# Substitutions in a minibinder against bacterial single-stranded DNA-binding protein

The target was single-stranded DNA-binding protein from bacteria.

Target sequence: MSINKVILIGRLGGDPETRYMQNGDAVTNINLATAETWKNQNGEKQEKTEWHRCTFYRKLAEIAGEYLKKGSLIYVEGKLETRKWTDKNGIERYTTGIIVNEMKMLGSKPAEQSNAAAQPKNDTSNPQSNAPQAGSGFDDFEDDIPF

Starting binder: GEEELKKNLLEAAESILKSLEELVRMLRREDREAREKGDMELVREIREFYRRKYREYLRVYKEVLEIARENGFTKLYRRIRRMYKRFMRYMRAQ

The two are predicted to dock like this:
């Protein structure tokens, strides 16, 4: 069994860092944050943030370096890669990152809330079959995919 | 723009389902081969792995839906929900 696939939606922790290899290919690195929240047995809200080092190559690296910035919300799909390197003391170290194969920019929160009144028709002017409401819509996805 | 965000959300949803389909197809083959060998411990491991990965893919898919909801994209939200239901029906028929 051999699958190496990662999918994430998260936000950049800092601006992208772009460099070029000797052959001219671009390489862009980012740190991507994902967060999970849940309640423990005592009902206390818990949160865990995981940091992912993501690397883009060639055209995708150029796009990432040009358009992404700290706080950008993106979808990424890629694979894990662990690289071995030797530190200044001669000790072998291992770093695991994600090689990105596909990226989509998803960030679009308005800078201000003023345009909330300017967009009233997105929701209420449609048929009342509702909608984007938390609840049963999310629960519909708990079914198993048949083997 | 708003239209670009809608396009990216839709494409993200499509990519997640395509990746999940590839996963299911591969794991069905591995499950079948393990069962033919009588290696039921491997069958159990394959199925547990699948359940974990399925939950991961579903979590990301729900995030796409949540972003559409937060932006008030009601038609897109419904479309992405229907895409999932159609995908499940398709995979069950395989």

None of these binders was made or assayed, so every structure and binding effect below is a prediction.

## Round 1: I67→L

I67→L, in the binder's second helix, made no real difference in silico. Isoleucine had rested against target L73 and L106, whereas leucine reached only L73. Binder Y54 also lost a hydrogen bond to the target backbone at F141. Either aliphatic side chain apparently suited this greasy patch, and the starting design remained the reference.

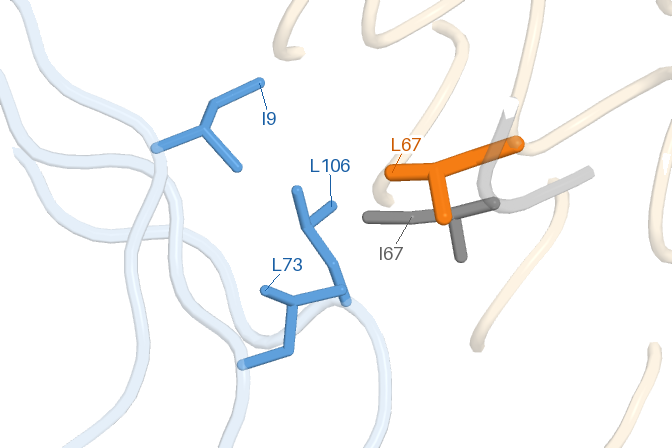
I67→L beside target I9, L73 and L106, with the old side chain in gray, the new one in orange and target residues in blue. Throughout, dashed lines are the polar contacts of just the one model drawn; the text goes by what most predictions agree on, which may be fewer bonds.

## Round 2: S15→R

With S15→R in the first helix, the binder outperformed the reference in silico by a wide margin. Serine had touched target Y75 and hydrogen-bonded to E102. Arginine lay against both and added a salt bridge to target E77, while binder S19 lost its hydrogen bond to that glutamate.

A long, positive side chain suits a pair of acidic residues, and that probably outweighed the cost of sitting near the target's positive K5. This variant became the reference.

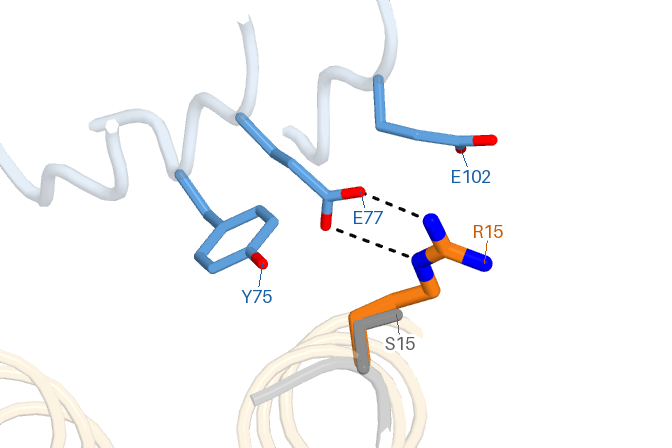
S15→R with target Y75, E77 and E102.

## Round 3: L65→V and K85→R

Together, L65→V in helix 2 and K85→R in helix 3 were expected to help. Valine kept leucine's contact with target F141, and neither residue at 85 engaged the target consistently, so the local contacts did not explain the gain.

Elsewhere, binder R15 and E22 gained salt bridges to target E102 and K5, respectively, and binder V24 met P146. Contacts with target M1, Y75 and K104 were lost. Neither substitution could be credited alone, and both were carried forward.

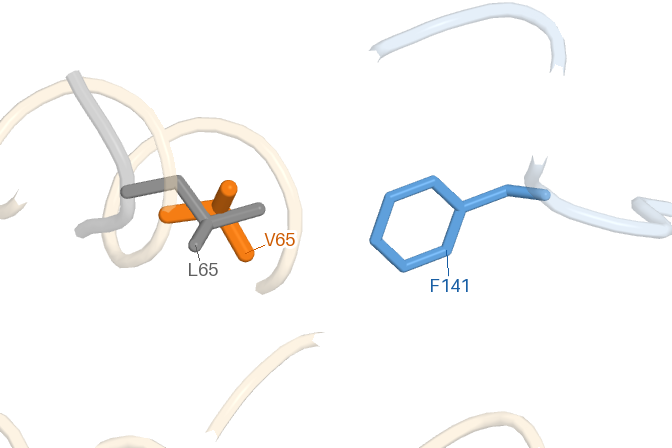
L65→V next to target F141.

## Round 4: R15→V and V60→A

The combination of R15→V and V60→A underperformed badly in silico. Binder R15 had bridged to target E77 and E102, and V60, in helix 2, had sat against the strand residues I7 and I9. The variant could not be placed reliably, leaving no new contacts to interpret. Losing the charge pairs, shrinking a hydrophobic contact, or both could have been responsible. The reference stood.

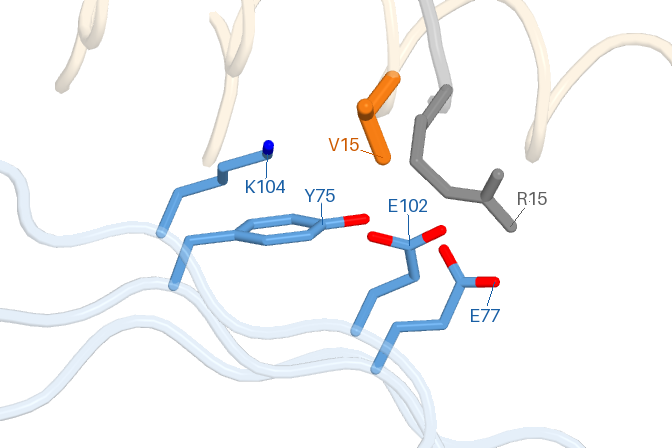
R15→V among target Y75, E77, E102 and K104.

## Round 5: N8→M, R47→Q and V60→R

N8→M, R47→Q and V60→R were jointly expected to hurt a great deal. In the reference, N8 in helix 1 hydrogen-bonded to the backbone of target M105, R47 in helix 2 leaned on F147, and V60 met I7 and I9.

Again, no trustworthy binding arrangement emerged. Methionine cannot replace an amide's hydrogen bond, and a bulky, charged arginine is an awkward partner for two isoleucines. Either was a plausible cause, but nothing was isolated, and all three substitutions were dropped.

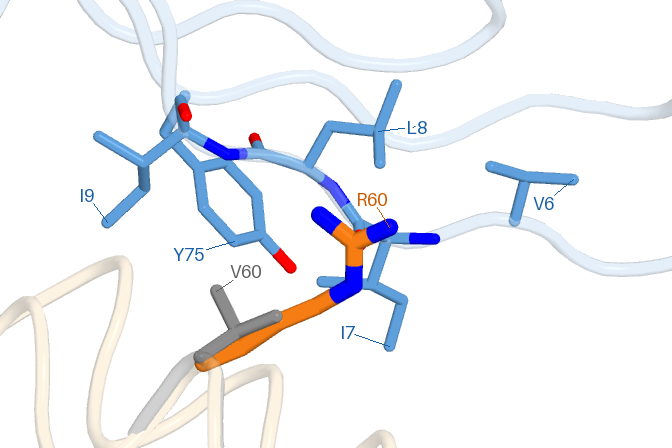
V60→R, with the variant overlaid on the earlier design's pose, near target V6, I7, L8, I9 and Y75.

## Round 6: M88→A

Trimming helix 3 with M88→A left predicted binding about level. Methionine had contacted E142 and P146 in the target's C-terminal tail, while alanine met D144. Binder V24, Y50 and R51 picked up F147 as several contacts with I145 and P146 disappeared. The tail seemed able to resettle, perhaps compensating for the smaller side chain. The reference kept M88.

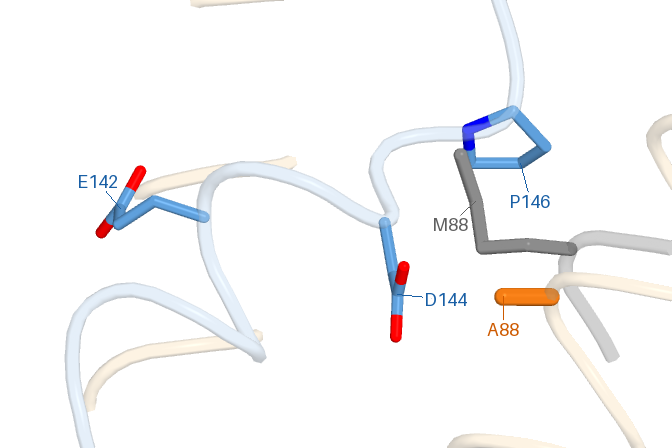
M88→A alongside target E142, D144 and P146.

## Round 7: E22→K, Y57→F and E66→L

The set of E22→K, Y57→F and E66→L was expected neither to help nor to hurt. Reversing the charge at 22 in helix 1 removed the salt bridge to target K5. In helix 2, F57 lacked the hydroxyl that had bonded to the K5 backbone, but its ring lay against K5 and I7. E66 had only grazed target F138, and leucine found no lasting partner.

Both lost polar interactions looked dispensable, at least in this combination. None of the three was kept.

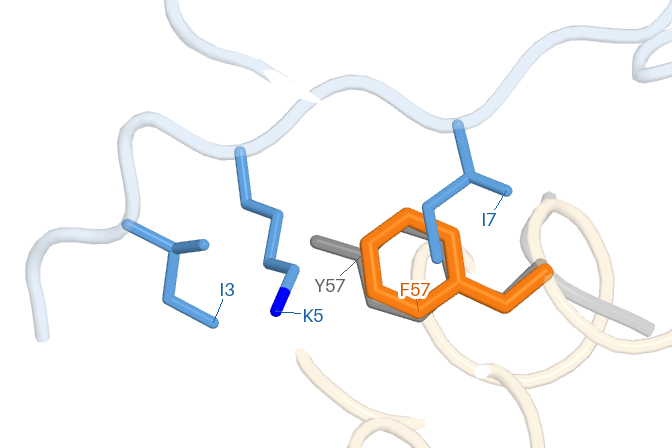
Y57→F with target I3, K5 and I7.

## Round 8: E45→K and M88→A

Pairing E45→K with M88→A gave a tie with the reference in silico. Position 45, in helix 2, only brushed target M1 with either charge. A88 gave up methionine's contact with E142 and scarcely reached P146, and binder L58 and Y84 each lost a tail interaction. As in round 6, a large side chain at 88 appeared optional. The reference was unchanged.

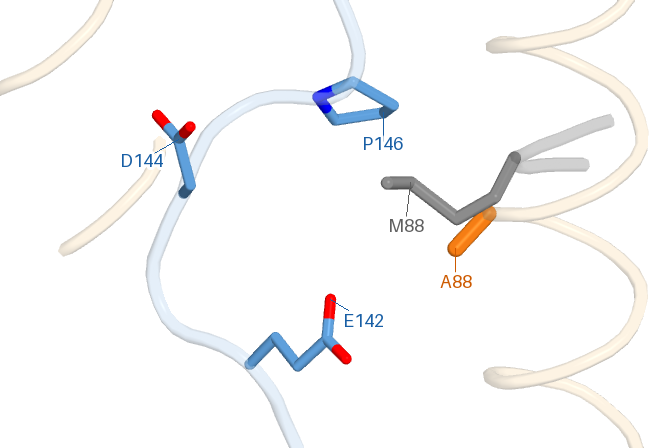
M88→A near target E142, D144 and P146.

## Round 9: L42→K, I46→V and E63→Q

A variant with L42→K, I46→V and E63→Q, all in helix 2, outperformed the reference in silico. Position 42 stayed at the fringe of target M1, and V46 touched M1 as isoleucine had. Q63 settled against target I9, which glutamate had only skimmed.

Binder V60 also gained target L8, E11 regained K104, and R15 no longer crowded the like-charged K5. A neutral amide may sit more comfortably than a carboxylate beside hydrophobic I9, though the substitutions were never separated. All three entered the reference.

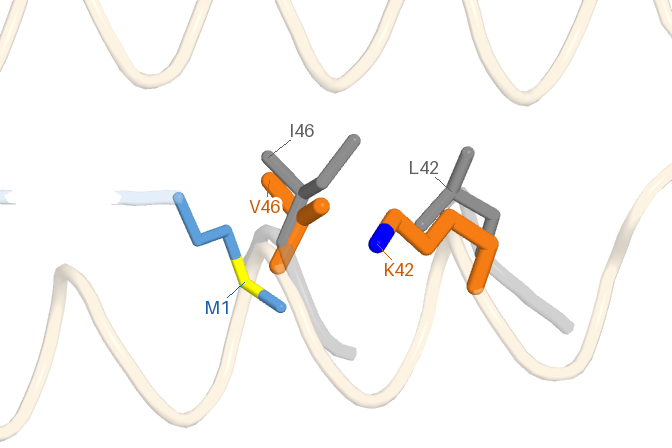
I46→V and L42→K around target M1.

## Round 10: F49→H

Predicted binding hardly moved with F49→H in helix 2. Phenylalanine had covered target M1 and I3, but the smaller, more polar histidine kept only M1. Binder Y50 lost I3 as well, while K53 gained a hydrogen bond to the backbone of target K5. These changes may have offset each other, and F49 stayed.

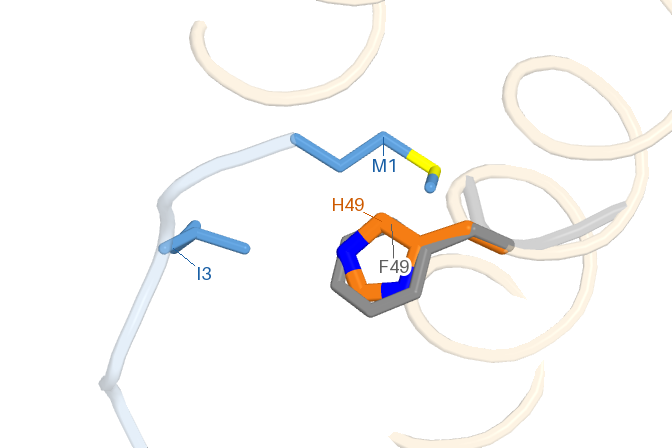
F49→H by target M1 and I3, with the old binder overlaid on the new pose.

## Round 11: E22→I and Y54→K

E22→I with Y54→K was expected to hurt severely. E22 had by then been only marginally in touch with target K5, and isoleucine made no stable contact. Y54, in helix 2, had supported target I145 and P146. Lysine turned instead to D143 and hydrogen-bonded to its backbone.

The binder shifted, gaining other backbone hydrogen bonds but losing contacts that included binder R15 with target E77. Since position 22 had tolerated a change in round 7, removing the aromatic surface at 54 was the likelier cause, though unproven. Neither substitution was retained.

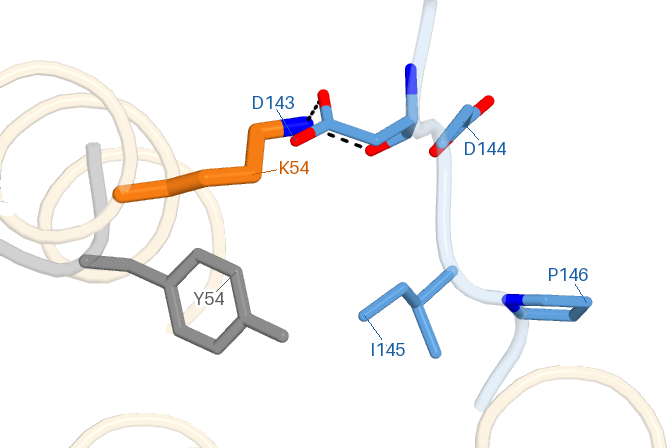
Y54→K with target D143, D144, I145 and P146.

## Round 12: E66→F

E66→F performed on a par with the reference in silico. Neither side chain at this helix 2 position held on to the target, so the ring apparently added no useful packing. Binder R28 gained a backbone hydrogen bond to target F147 and V65 met F141, without a net benefit. E66 was kept.

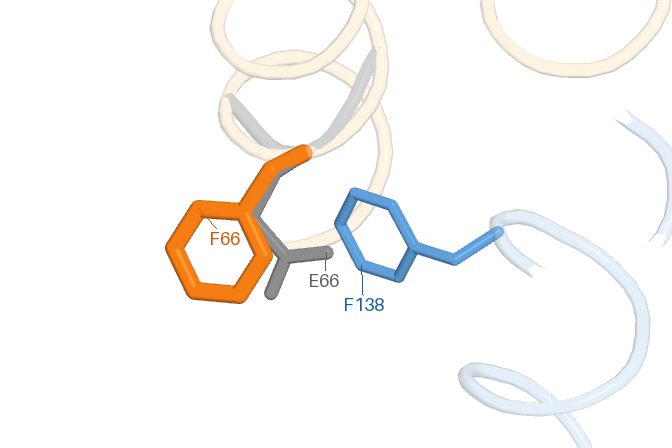
E66→F near target F138, with the old binder superimposed on the new pose.

## Round 13: Y61→K

On its own, Y61→K in helix 2 caused the binder to underperform drastically in silico. Tyrosine had lain against target F141, and with lysine the complex had no dependable predicted arrangement. A flexible, charged chain probably could not replace the ring as a seat for that phenylalanine, however acidic the surrounding tail. The reference kept Y61.

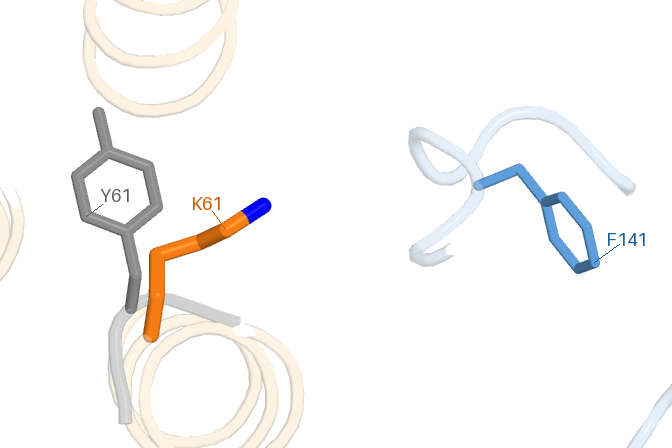
Y61→K beside target F141.

## Round 14: R15→I

A large loss of binding was predicted for R15→I. Arginine had contacted target E77 and E102, forming a salt bridge with E77. Isoleucine touched Y75 and E102 but could not pair with either charge, and the binder moved. Alongside the serine and valine results, this suggested that position 15 needed charge and reach more than hydrophobic bulk. R15 remained.

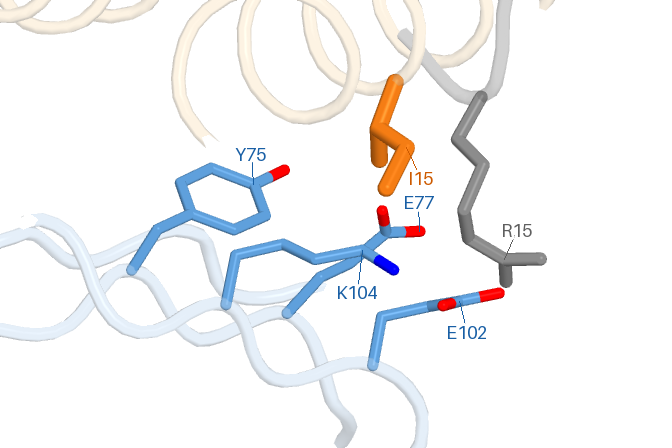
R15→I among target Y75, E77, E102 and K104.

## Round 15: L58→S

L58→S, in helix 2, was expected to have little effect. Leucine had rested on target D143, and serine touched F141 instead. A hydrocarbon side chain offers an aspartate little, which may explain why it was expendable. The reference did not change.

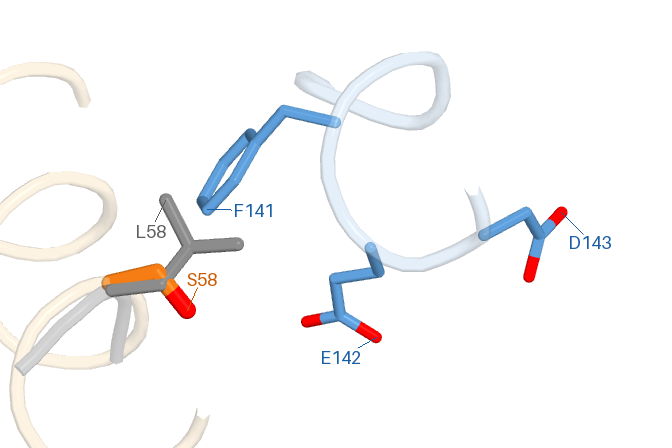
L58→S with target F141, E142 and D143.

## Round 16: R81→L and Y84→E

In helix 3, R81→L and Y84→E together came out even with the reference in silico. R81 had formed a salt bridge with target D140, Y84 had hydrogen-bonded to the E142 backbone, and both had flanked F141. L81 disengaged, and E84 only skirted F141.

Binder K53 gained a backbone hydrogen bond to target K5, while L58 lost D143. The contacts did not clearly explain why so much could be given up, and neither substitution was adopted.

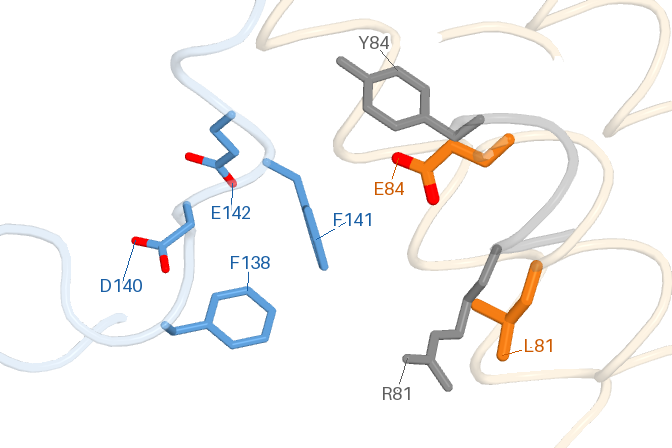
R81→L and Y84→E near target F138, D140, F141 and E142.

## What this target wants from a binder

The best design was the round 9 reference, which far outperformed the starting binder in silico. It carried S15→R, L42→K, I46→V, E63→Q, L65→V and K85→R.

Final binder: GEEELKKNLLEAAERILKSLEELVRMLRREDREAREKGDMEKVREVREFYRRKYREYLRVYKQVVEIARENGFTKLYRRIRRMYRRFMRYMRAQ

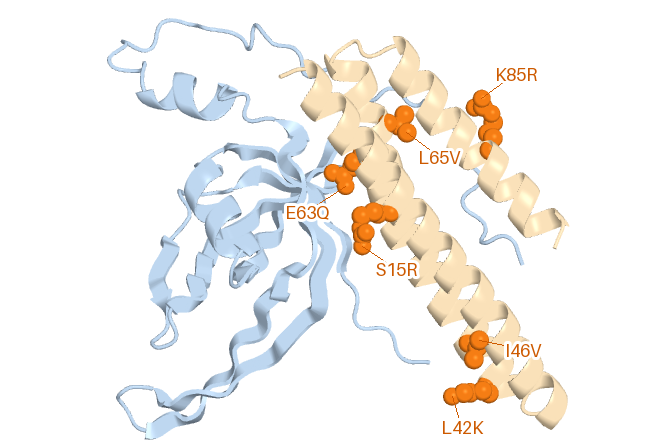
The whole final complex, with the target in pale blue, the binder in pale orange and side chains that differ from the start as orange spheres.

The predictions most clearly favored arginine at binder position 15, facing target E77 and E102, and tyrosine at 61, against target F141. Single substitutions supported both. Evidence from combined changes also favored an aromatic residue at 54 for target I145 and P146, and a compact hydrophobe like valine at 60 for I7 and I9. Binder N8, with its backbone hydrogen bond, and a neutral Q63 looked worth keeping, though neither was tested alone.

Binder positions 22, 45, 49, 58, 66, 81, 84 and 88 tolerated at least one replacement, as did 57 and 67 when the change was conservative. The predictions argued against putting a hydrophobe at 15 or a charge at the hydrophobic seats 54, 60 and 61, even next to the target's acidic tail.